Antibody variants against the SET domain of mouse EHMT1

A tryptophan on a beta strand, with an arginine nearby, marks this site on the SET domain of the mouse histone-lysine N-methyltransferase EHMT1. The binder is an antibody Fv. All structures here are computed, and each mutation's effect is inferred from those predictions rather than measured.

Target sequence: ARLQLYRTQDMGWGVRSLQDIPLGTFVCEYVGELISDSEADVREEDSYLFDLDNKDGEVYCIDARFYGNVSRFINHHCEPNLVPVRVFMSHQDLRFPRIAFFSTRLIQAGEQLGFDYG

Starting design: VH: EVQLVESGGGLVQPGGSLRLSCAASGFTFSGYDMNWVRQAPGKGLEWVGEINIAVPTGTTHYAESVKGRFTISRDDSKNSLYLQMNSLKTEDTAVYYCARTGYDDSDEVDIYTGIDPWGQGTTVTVSS VL: DIVMTQTPLSLSVTPGQPASISCKSSQSLVYGGLIGPLNWVLQKPGQSPQRLIYEASKRDSGVPDRFSGSGSGTDFTLKISRVEAEDVGVYYCMQILSSITFGQGTKLEIK

Predicted structure:
């Protein structure tokens, strides 16, 4: 295991690394159910929505509430050690990128993972 | 074999202080969050608090009944967990257990599963 | 705090018969797809507590398969398919979603 889901004091649950992670390393994907913007608007719980919005195109979301991985527990951090990167596969519809988290610096073993929710 | 051995219990007057220790062996102590749980005579179990691993800081969380009076600390170089108890009350009388946070490592991500194992306990009696 | 309520608080069972213990939480224990942040713990007479079940339904190593846990949300159950003399003690459910809290305990005795 490289990552661990644990209880934090302030944010309930969080994800921390179990090993040092060098700068620029793929860490994990934000996995969940791909839904339309209109479906996201009617869902009661929105804490685990990740917008795929590119501002000028159609808006879709990934909802990690029910069908997601540990990434849904990665908390906000003003000085983050992860950055989400949109990844477009060959022949993929540009509305449906995958979201990959990469390290932005050396992450020490035990350190909580975070990204800027924006 | 994982072992947790508590010590430092005893008789203390209300308003007094006492420091409990828990010596850990058989696992990498610095890699685990740790807990204190207590059991008053003839009563059920009550969680006291937890301390996270020290990197970047060993954050703590406490039950409301002890917040502000009890402090959990750890010394990874000595494989030891501590509970400093101040302003003790008669209702703090209990057997105090230390316990290790458990993780399910059957997947690529460890998931917090609760507390296991538990130590043998040390008895604190707060009485005039 | 999340309140955990066990029923019954005491249970007297003939050896070889089944037993069932209910545990209800004051709020749902489902959080962000995390299912079963619920343990069952046994304290045998004169012993320290030991965990039996984690993630609501997974047995710890060495726990006999006559023990089974089930449930989600607010309602959880521990079942013993055939009670044996070694099963006597006090059974606690506990939630780990937030600050850990325990049920009141269910004392199991042999009739």
């Amino acid at each position: 295991a490289r990552l661990q889901l644990y209880r934090t004091q302030d944010m309930g649950w969080g994800v921390r690394s179990l090993q040092d992670i060098p700068l620029g390393t793929f860490v994990c994907e934000y996995v969940g159910e791909l839904i339309s913007d209109s479906e996201a608007d009617v869902r009661e719980e929105d804490s685990y929505l990740f917008d795929l919005d590119n501002k000028d195109g159609e808006v879709y979301c990934i909802d990690a509430r029910f069908y997601g991985n540990v990434s849904r527990f990665i908390n906000h951090h003003c000085e983050p050690n992860l950055v989400p990167v949109r990844v477009f596969m060959s022949h993929q519809d540009l509305r449906f990128p995958r979201i990959a988290f990469f390290s932005t610096r050396l992450i020490q073993a035990g350190e909580q993972l975070g990204f800027d929710y924006g | 074999e994982v072992q947790l051995v508590e010590s430092g219990g005893g008789l203390v007057q209300p308003g007094g202080s006492l420091r409990l220790s828990c010596a850990a062996s058989g696992f990498t102590f610095s890699g685990y969050d740790m807990n204190w749980v207590r059991q008053a005579p003839g009563k059920g179990l009550e969680w006291v608090g937890e301390i996270n691993i020290a990197v970047p800081t060993g954050t703590t969380h406490y039950a409301e009944s002890v917040k502000g009076r009890f402090t959990i600390s750890r010394d990874d170089s000595k494989n030891s967990l501590y509970l400093q108890m101040n302003s003790l009350k008669t209702e703090d009388t209990a057997v105090y257990y230390c316990a290790r946070t458990g993780y399910d490592d059957s997947d690529e991500v460890d998931i917090y599963t609760g507390i296991d194992p538990w130590g043998q306990g040390t008895t604190v009696t707060v009485s005039s | 705090d999340i309140v955990m309520t066990q029923t019954p608080l005491s249970l007297s069972v003939t050896p070889g018969q089944p037993a069932s213990i209910s545990c209800k939480s004051s709020q749902s224990l489902v959080y962000g797809g995390l299912i079963g942040p619920l343990n069952w713990v046994l304290q045998k007479p004169g012993q320290s507590p030991q965990r039996l079940i984690y993630e609501a339904s997974k047995r710890d190593s060495g726990v006999p398969d006559r023990f089974s846990g089930s449930g989600s949300g607010t309602d959880f159950t521990l079942k013993i398919s055939r009670v044996e003399a070694e099963d006597v003690g006090v059974y606690y459910c506990m939630q780990i979603l937030s600050s850990i809290t325990f049920g009141q305990g269910t004392k199991l005795e042999i009739k």

Numbering is sequential along each chain. Binder residues are marked heavy or light, and all others are the target's. At the start, heavy CDR3 pairs its backbone with L3 and L5, light Y31 rests against W13 and F73, and heavy D33 and heavy E50 form salt bridges with R16 and R7, respectively. Each trial mutates the template, meaning the best design so far.

1. Heavy D33 pairs with R16, and heavy Y112 lies against R7 and W13. Does heavy D33S/Y112W cost us any binding? Yes, predicted binding falls sharply, and the template stays. No reliable pose emerges. Losing the salt bridge or crowding in a larger ring could be responsible, but the two cannot be separated.

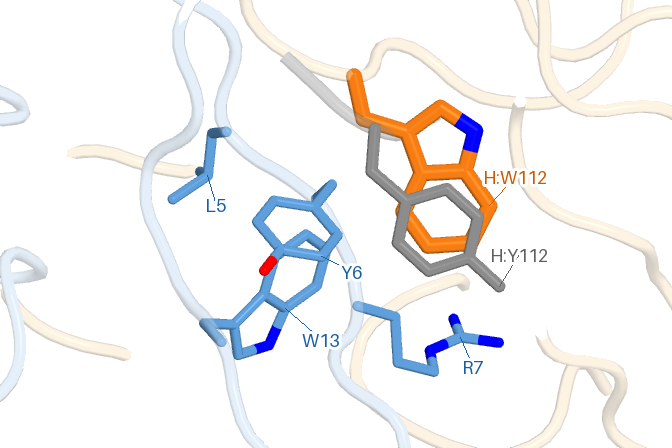
Heavy Y112W near L5, Y6, R7 and W13, with the old side chain gray, the new one orange and target residues blue. Throughout, dashed lines are the polar contacts of just the one model drawn; the description keeps to bonds found in a majority of the models.

2. Light I96, in CDR3, makes a backbone hydrogen bond to R7. Is light I96E affinity-enhancing, affinity-reducing or neutral? Strongly affinity-reducing in the prediction, so it is dropped. The antibody cannot be placed with confidence. Glutamate offers the same backbone, which suggests that the charge, or the loss of a hydrophobic side chain, is the trouble.

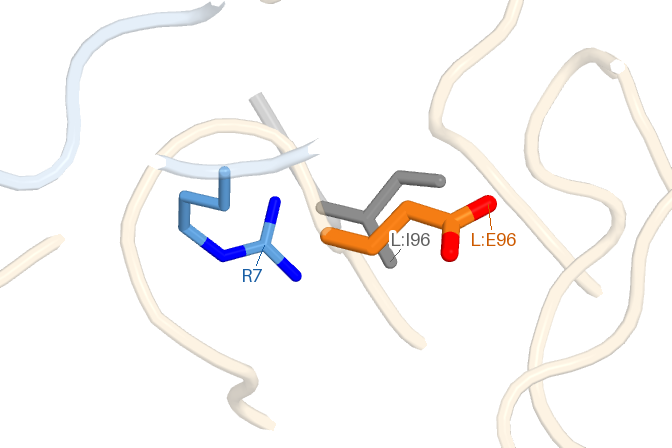
Light I96E beside target R7.

3. Heavy Y103, in CDR3, leans on Q4 and hydrogen-bonds to R16. Is heavy Y103Q a worse binder than the template? Yes, it is predicted to bind worse and is set aside. Glutamine hydrogen-bonds to Q4 but gives up R16, while heavy Y112 replaces heavy N52 against Y6. A flexible amide probably cannot replace the ring's broad surface.

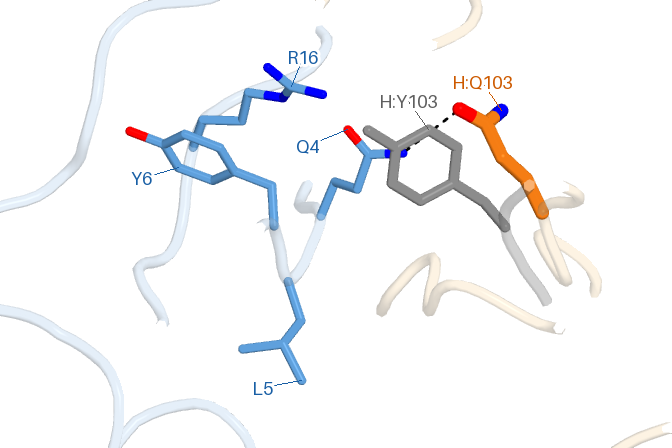
Heavy Y103Q with target Q4, L5, Y6 and R16.

4. Light G32, in CDR1, only grazes R72. Should light G32K be considered a downgrade? No, it is a predicted upgrade and becomes the template. Lysine lies against Y48 and F73 and makes a backbone hydrogen bond to R72. Light I96 gains contact with W13, while heavy N52 lets go of Y6 and R7. Lysine's long hydrocarbon stem likely covers aromatic surface that glycine cannot reach.

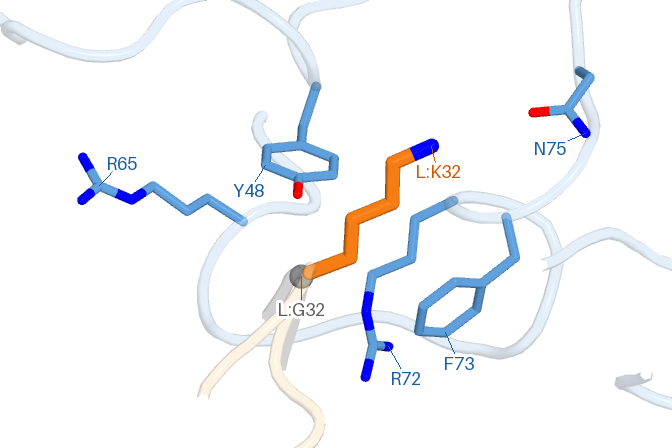
Light G32K among target Y48, R65, R72, F73 and N75.

5. Heavy Y103 touches Q4 and R16, and light I100 just brushes R7. Does binding go up, down or stay flat with heavy Y103M/light I100K? Far down, by the prediction, and neither mutation is kept. There is no dependable pose to inspect. Removing the ring may hurt, as may placing a positive charge near R7.

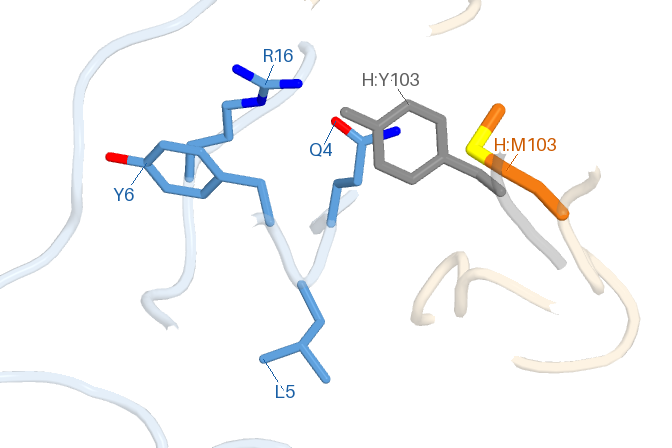
Heavy Y103M with target Q4, L5, Y6 and R16.

6. Light K32 contacts Y48, F73 and R72. Does light K32E make the binder stickier? No, it is modelled as much less sticky, so lysine stays. Glutamate forms a salt bridge with R72 but abandons both aromatic residues. Heavy Y112 also loses its backbone bond with L5 and its packing against R7. The new charge pair apparently cannot repay the lost packing.

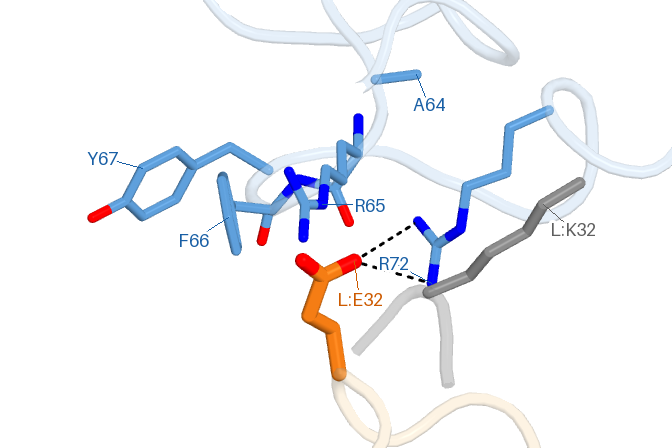
Light K32E near target R65, F66, Y67 and R72, with the old binder laid onto the new pose.

7. Heavy Y103 spans Q4 and R16. Does heavy Y103P cost us anything? Yes, a great deal of predicted binding is lost, and the template stands. The complex has no trustworthy pose. Proline removes the aromatic ring and restricts the backbone, so it may also distort CDR3.

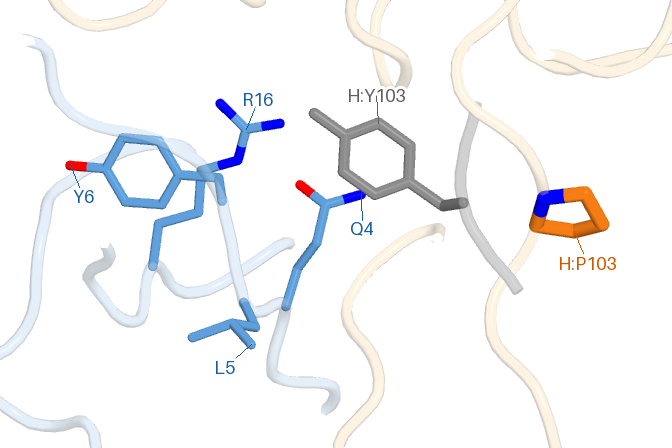
Heavy Y103P with target Q4, L5, Y6 and R16.

8. Heavy V55, in CDR2, skims A109 and G110, while heavy Y103 meets Q4 and R16. Does heavy V55T/Y103F enhance affinity, reduce it or leave it alone? The pair is computed to be neutral and is not carried forward. Threonine hydrogen-bonds to the backbone of A109, and phenylalanine rests on Q4 and Y6 without the R16 bond. The ring may matter more than its hydroxyl, although threonine could be masking a loss.

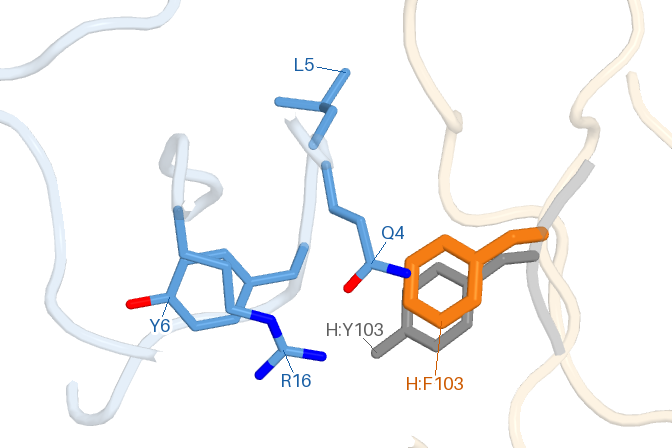
Heavy Y103F with target Q4, L5, Y6 and R16.

9. In the template's CDR3, heavy D105 makes a backbone hydrogen bond to R2. Heavy D110 forms a salt bridge with R2, touches Q4 and pairs its backbone with L3 and L5. Is the binder worse after heavy D105E/D110S? No, it is predicted to bind better, and both mutations enter the template. Glutamate only grazes A1. Serine gives up the salt bridge, keeps the other contacts and adds a hydrogen bond to Q4. A small hydroxyl may suit this strand edge, but neither mutation can be credited alone.

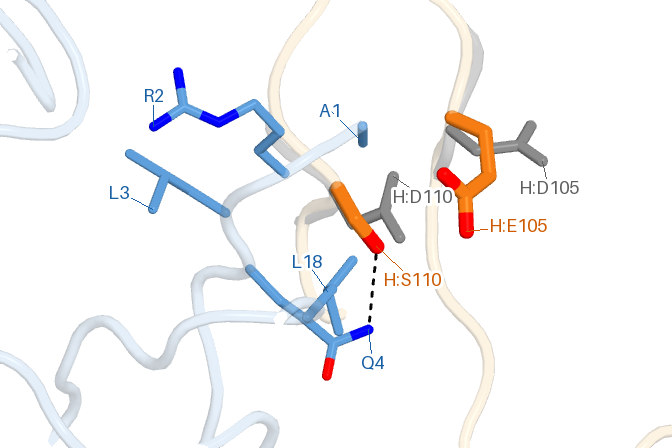
Heavy D105E/D110S with target A1, R2, L3, Q4 and L18.

10. Heavy G102, in CDR3, has no lasting contact with the target. Is heavy G102A a downgrade? No, the prediction is essentially a lateral move, and glycine stays. Alanine makes no lasting contact either, which probably explains the tolerance. Elsewhere, heavy E108 gains a backbone bond with L3, and heavy H61 loses its bond to the Q9 backbone.

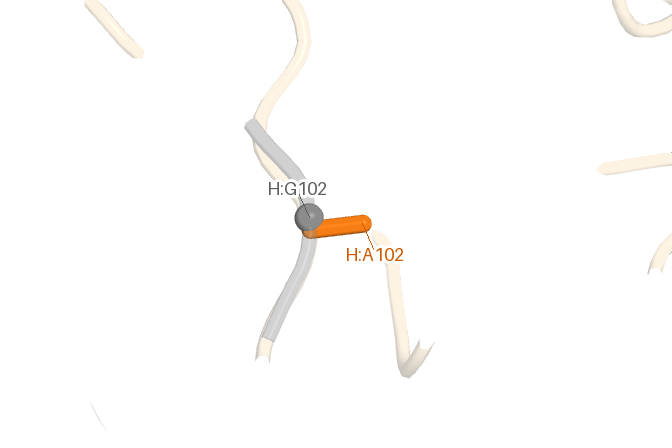
Heavy G102A, with no target residue close enough to draw.

11. Heavy Y112, in CDR3, pairs its backbone with L5, hydrogen-bonds to R7 and lies against R7 and W13. Up, down or flat: how does heavy Y112D affect binding? Flat, as modelled, so the template is unchanged. Aspartate retains L5 and W13 and forms a salt bridge with R7, though light I96 and light S99 lose their backbone bonds to that arginine. Charge pairing seems to compensate for the missing ring.

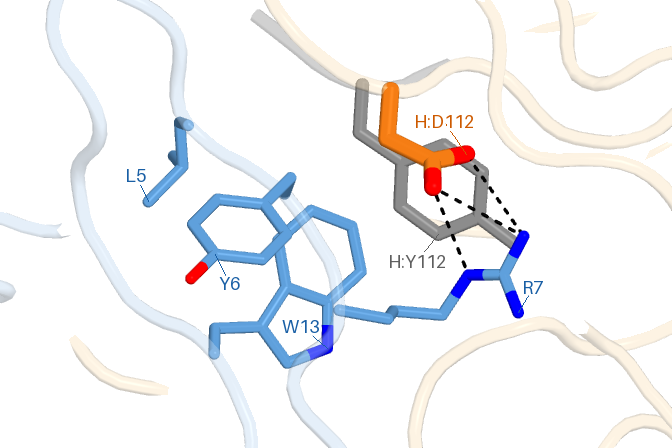
Heavy Y112D with target L5, Y6, R7 and W13.

12. Heavy S110 bonds to Q4 and to the backbones of L3 and L5. Does heavy S110R make the binder stickier? No, it is predicted to be far less sticky, and serine stays. Arginine preserves the backbone pairing and reaches across A1, Q4 and L18, but the Q4 hydrogen bond goes, and heavy T59 leaves Q9. Its bulk, or its positive charge near R2, may outweigh the added contact.

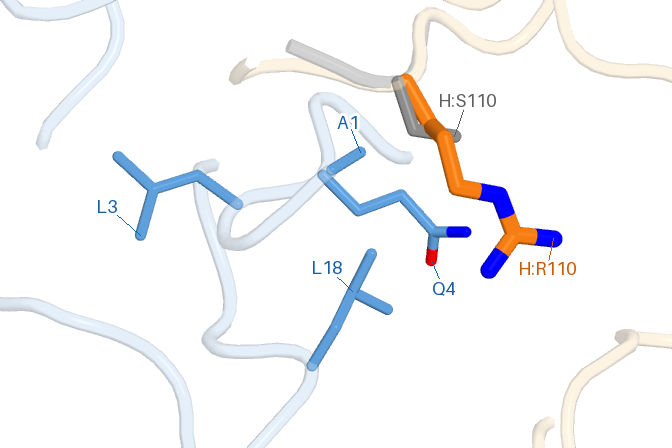
Heavy S110R with target A1, L3, Q4 and L18.

13. Heavy V55 sits at the edge of the site, scarcely meeting A109 and G110. Does heavy V55T alone cost us anything? No, predicted binding holds, and the template remains. Threonine makes only glancing contact with A109, G110 and E111. Its neutrality here suggests that heavy Y103F is also tolerated in trial 8, although the templates differ.

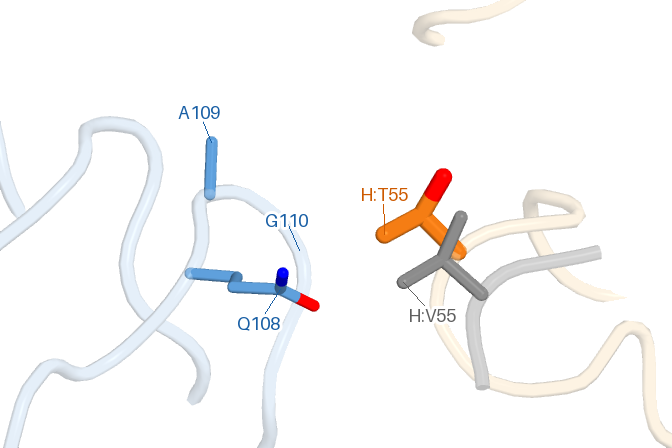
Heavy V55T beside target Q108, A109 and G110.

14. Heavy Y103 engages Q4 and R16, and light K32 engages Y48, F73 and R72. Is heavy Y103Q/light K32W affinity-enhancing, affinity-reducing or neutral? Severely affinity-reducing in the prediction, so both mutations are dropped. Glutamine bonds only to Q4, tryptophan hardly reaches R72, and heavy S110 and heavy Y112 lose hydrogen bonds. Heavy Y103Q is already unfavorable alone, and the larger drop suggests that rigid tryptophan also substitutes poorly for flexible lysine.

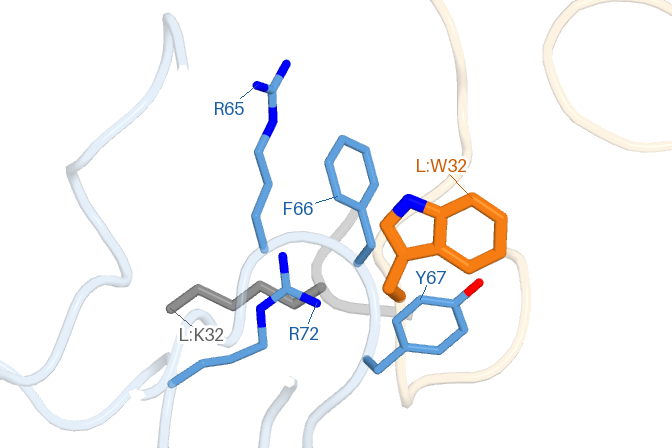
Light K32W near target R65, F66, Y67 and R72, with the old binder laid onto the new pose.

15. Heavy G102 lacks a steady target partner, while light P37, in CDR1, rests on W13. Is heavy G102A/light P37L a worse binder than the template? No, it is expected to bind about the same and is not adopted. Alanine finds no partner, and leucine keeps the W13 contact. Among other shifts, light I96 leaves W13 and heavy V55 meets E111. Either nonpolar side chain seems able to cover this part of the tryptophan.

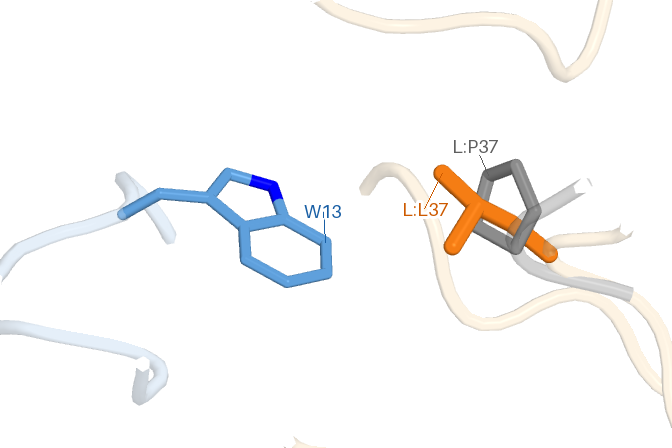
Light P37L beside target W13.

The best design overall is the template from trial 9, carrying light G32K and heavy D105E/D110S. It is predicted to bind far better than the start, with moderate confidence in the modelled interface.

Final design: VH: EVQLVESGGGLVQPGGSLRLSCAASGFTFSGYDMNWVRQAPGKGLEWVGEINIAVPTGTTHYAESVKGRFTISRDDSKNSLYLQMNSLKTEDTAVYYCARTGYDESDEVSIYTGIDPWGQGTTVTVSS VL: DIVMTQTPLSLSVTPGQPASISCKSSQSLVYKGLIGPLNWVLQKPGQSPQRLIYEASKRDSGVPDRFSGSGSGTDFTLKISRVEAEDVGVYYCMQILSSITFGQGTKLEIK

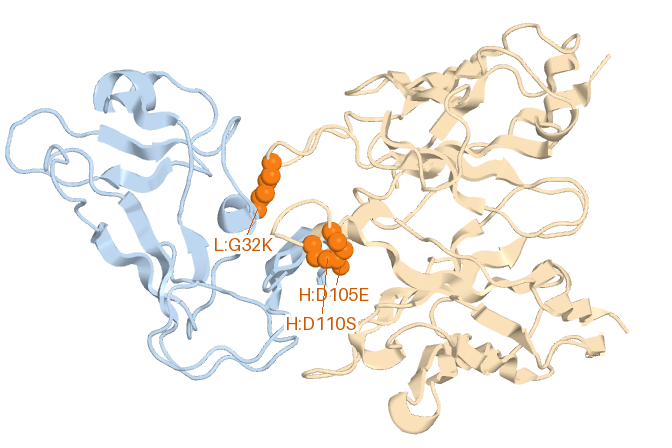
The final complex, with the target pale blue, the binder pale orange and side chains that differ from the start as orange spheres.

The predictions favor a heavy CDR3 that pairs its backbone with L3 and L5. Along it, they prefer an aromatic ring at heavy 103 against Q4 and a small polar residue at heavy 110, with serine doing best in the company of heavy E105. Heavy 112 can engage R7 with either tyrosine or aspartate. On the light chain, they favor a long, flexible lysine at position 32 across Y48 and F73.

The best model also surrounds W13 with light Y31, light L34, light P37 and light I96, and keeps acidic heavy D33 and heavy E50 opposite R16 and R7, though neither salt bridge is tested alone. Heavy 55, heavy 102 and light 37 tolerate the modest changes tried. The predictions argue against losing the ring at heavy 103, arginine at heavy 110, glutamate at light 32 or light 96, and probably tryptophan at light 32.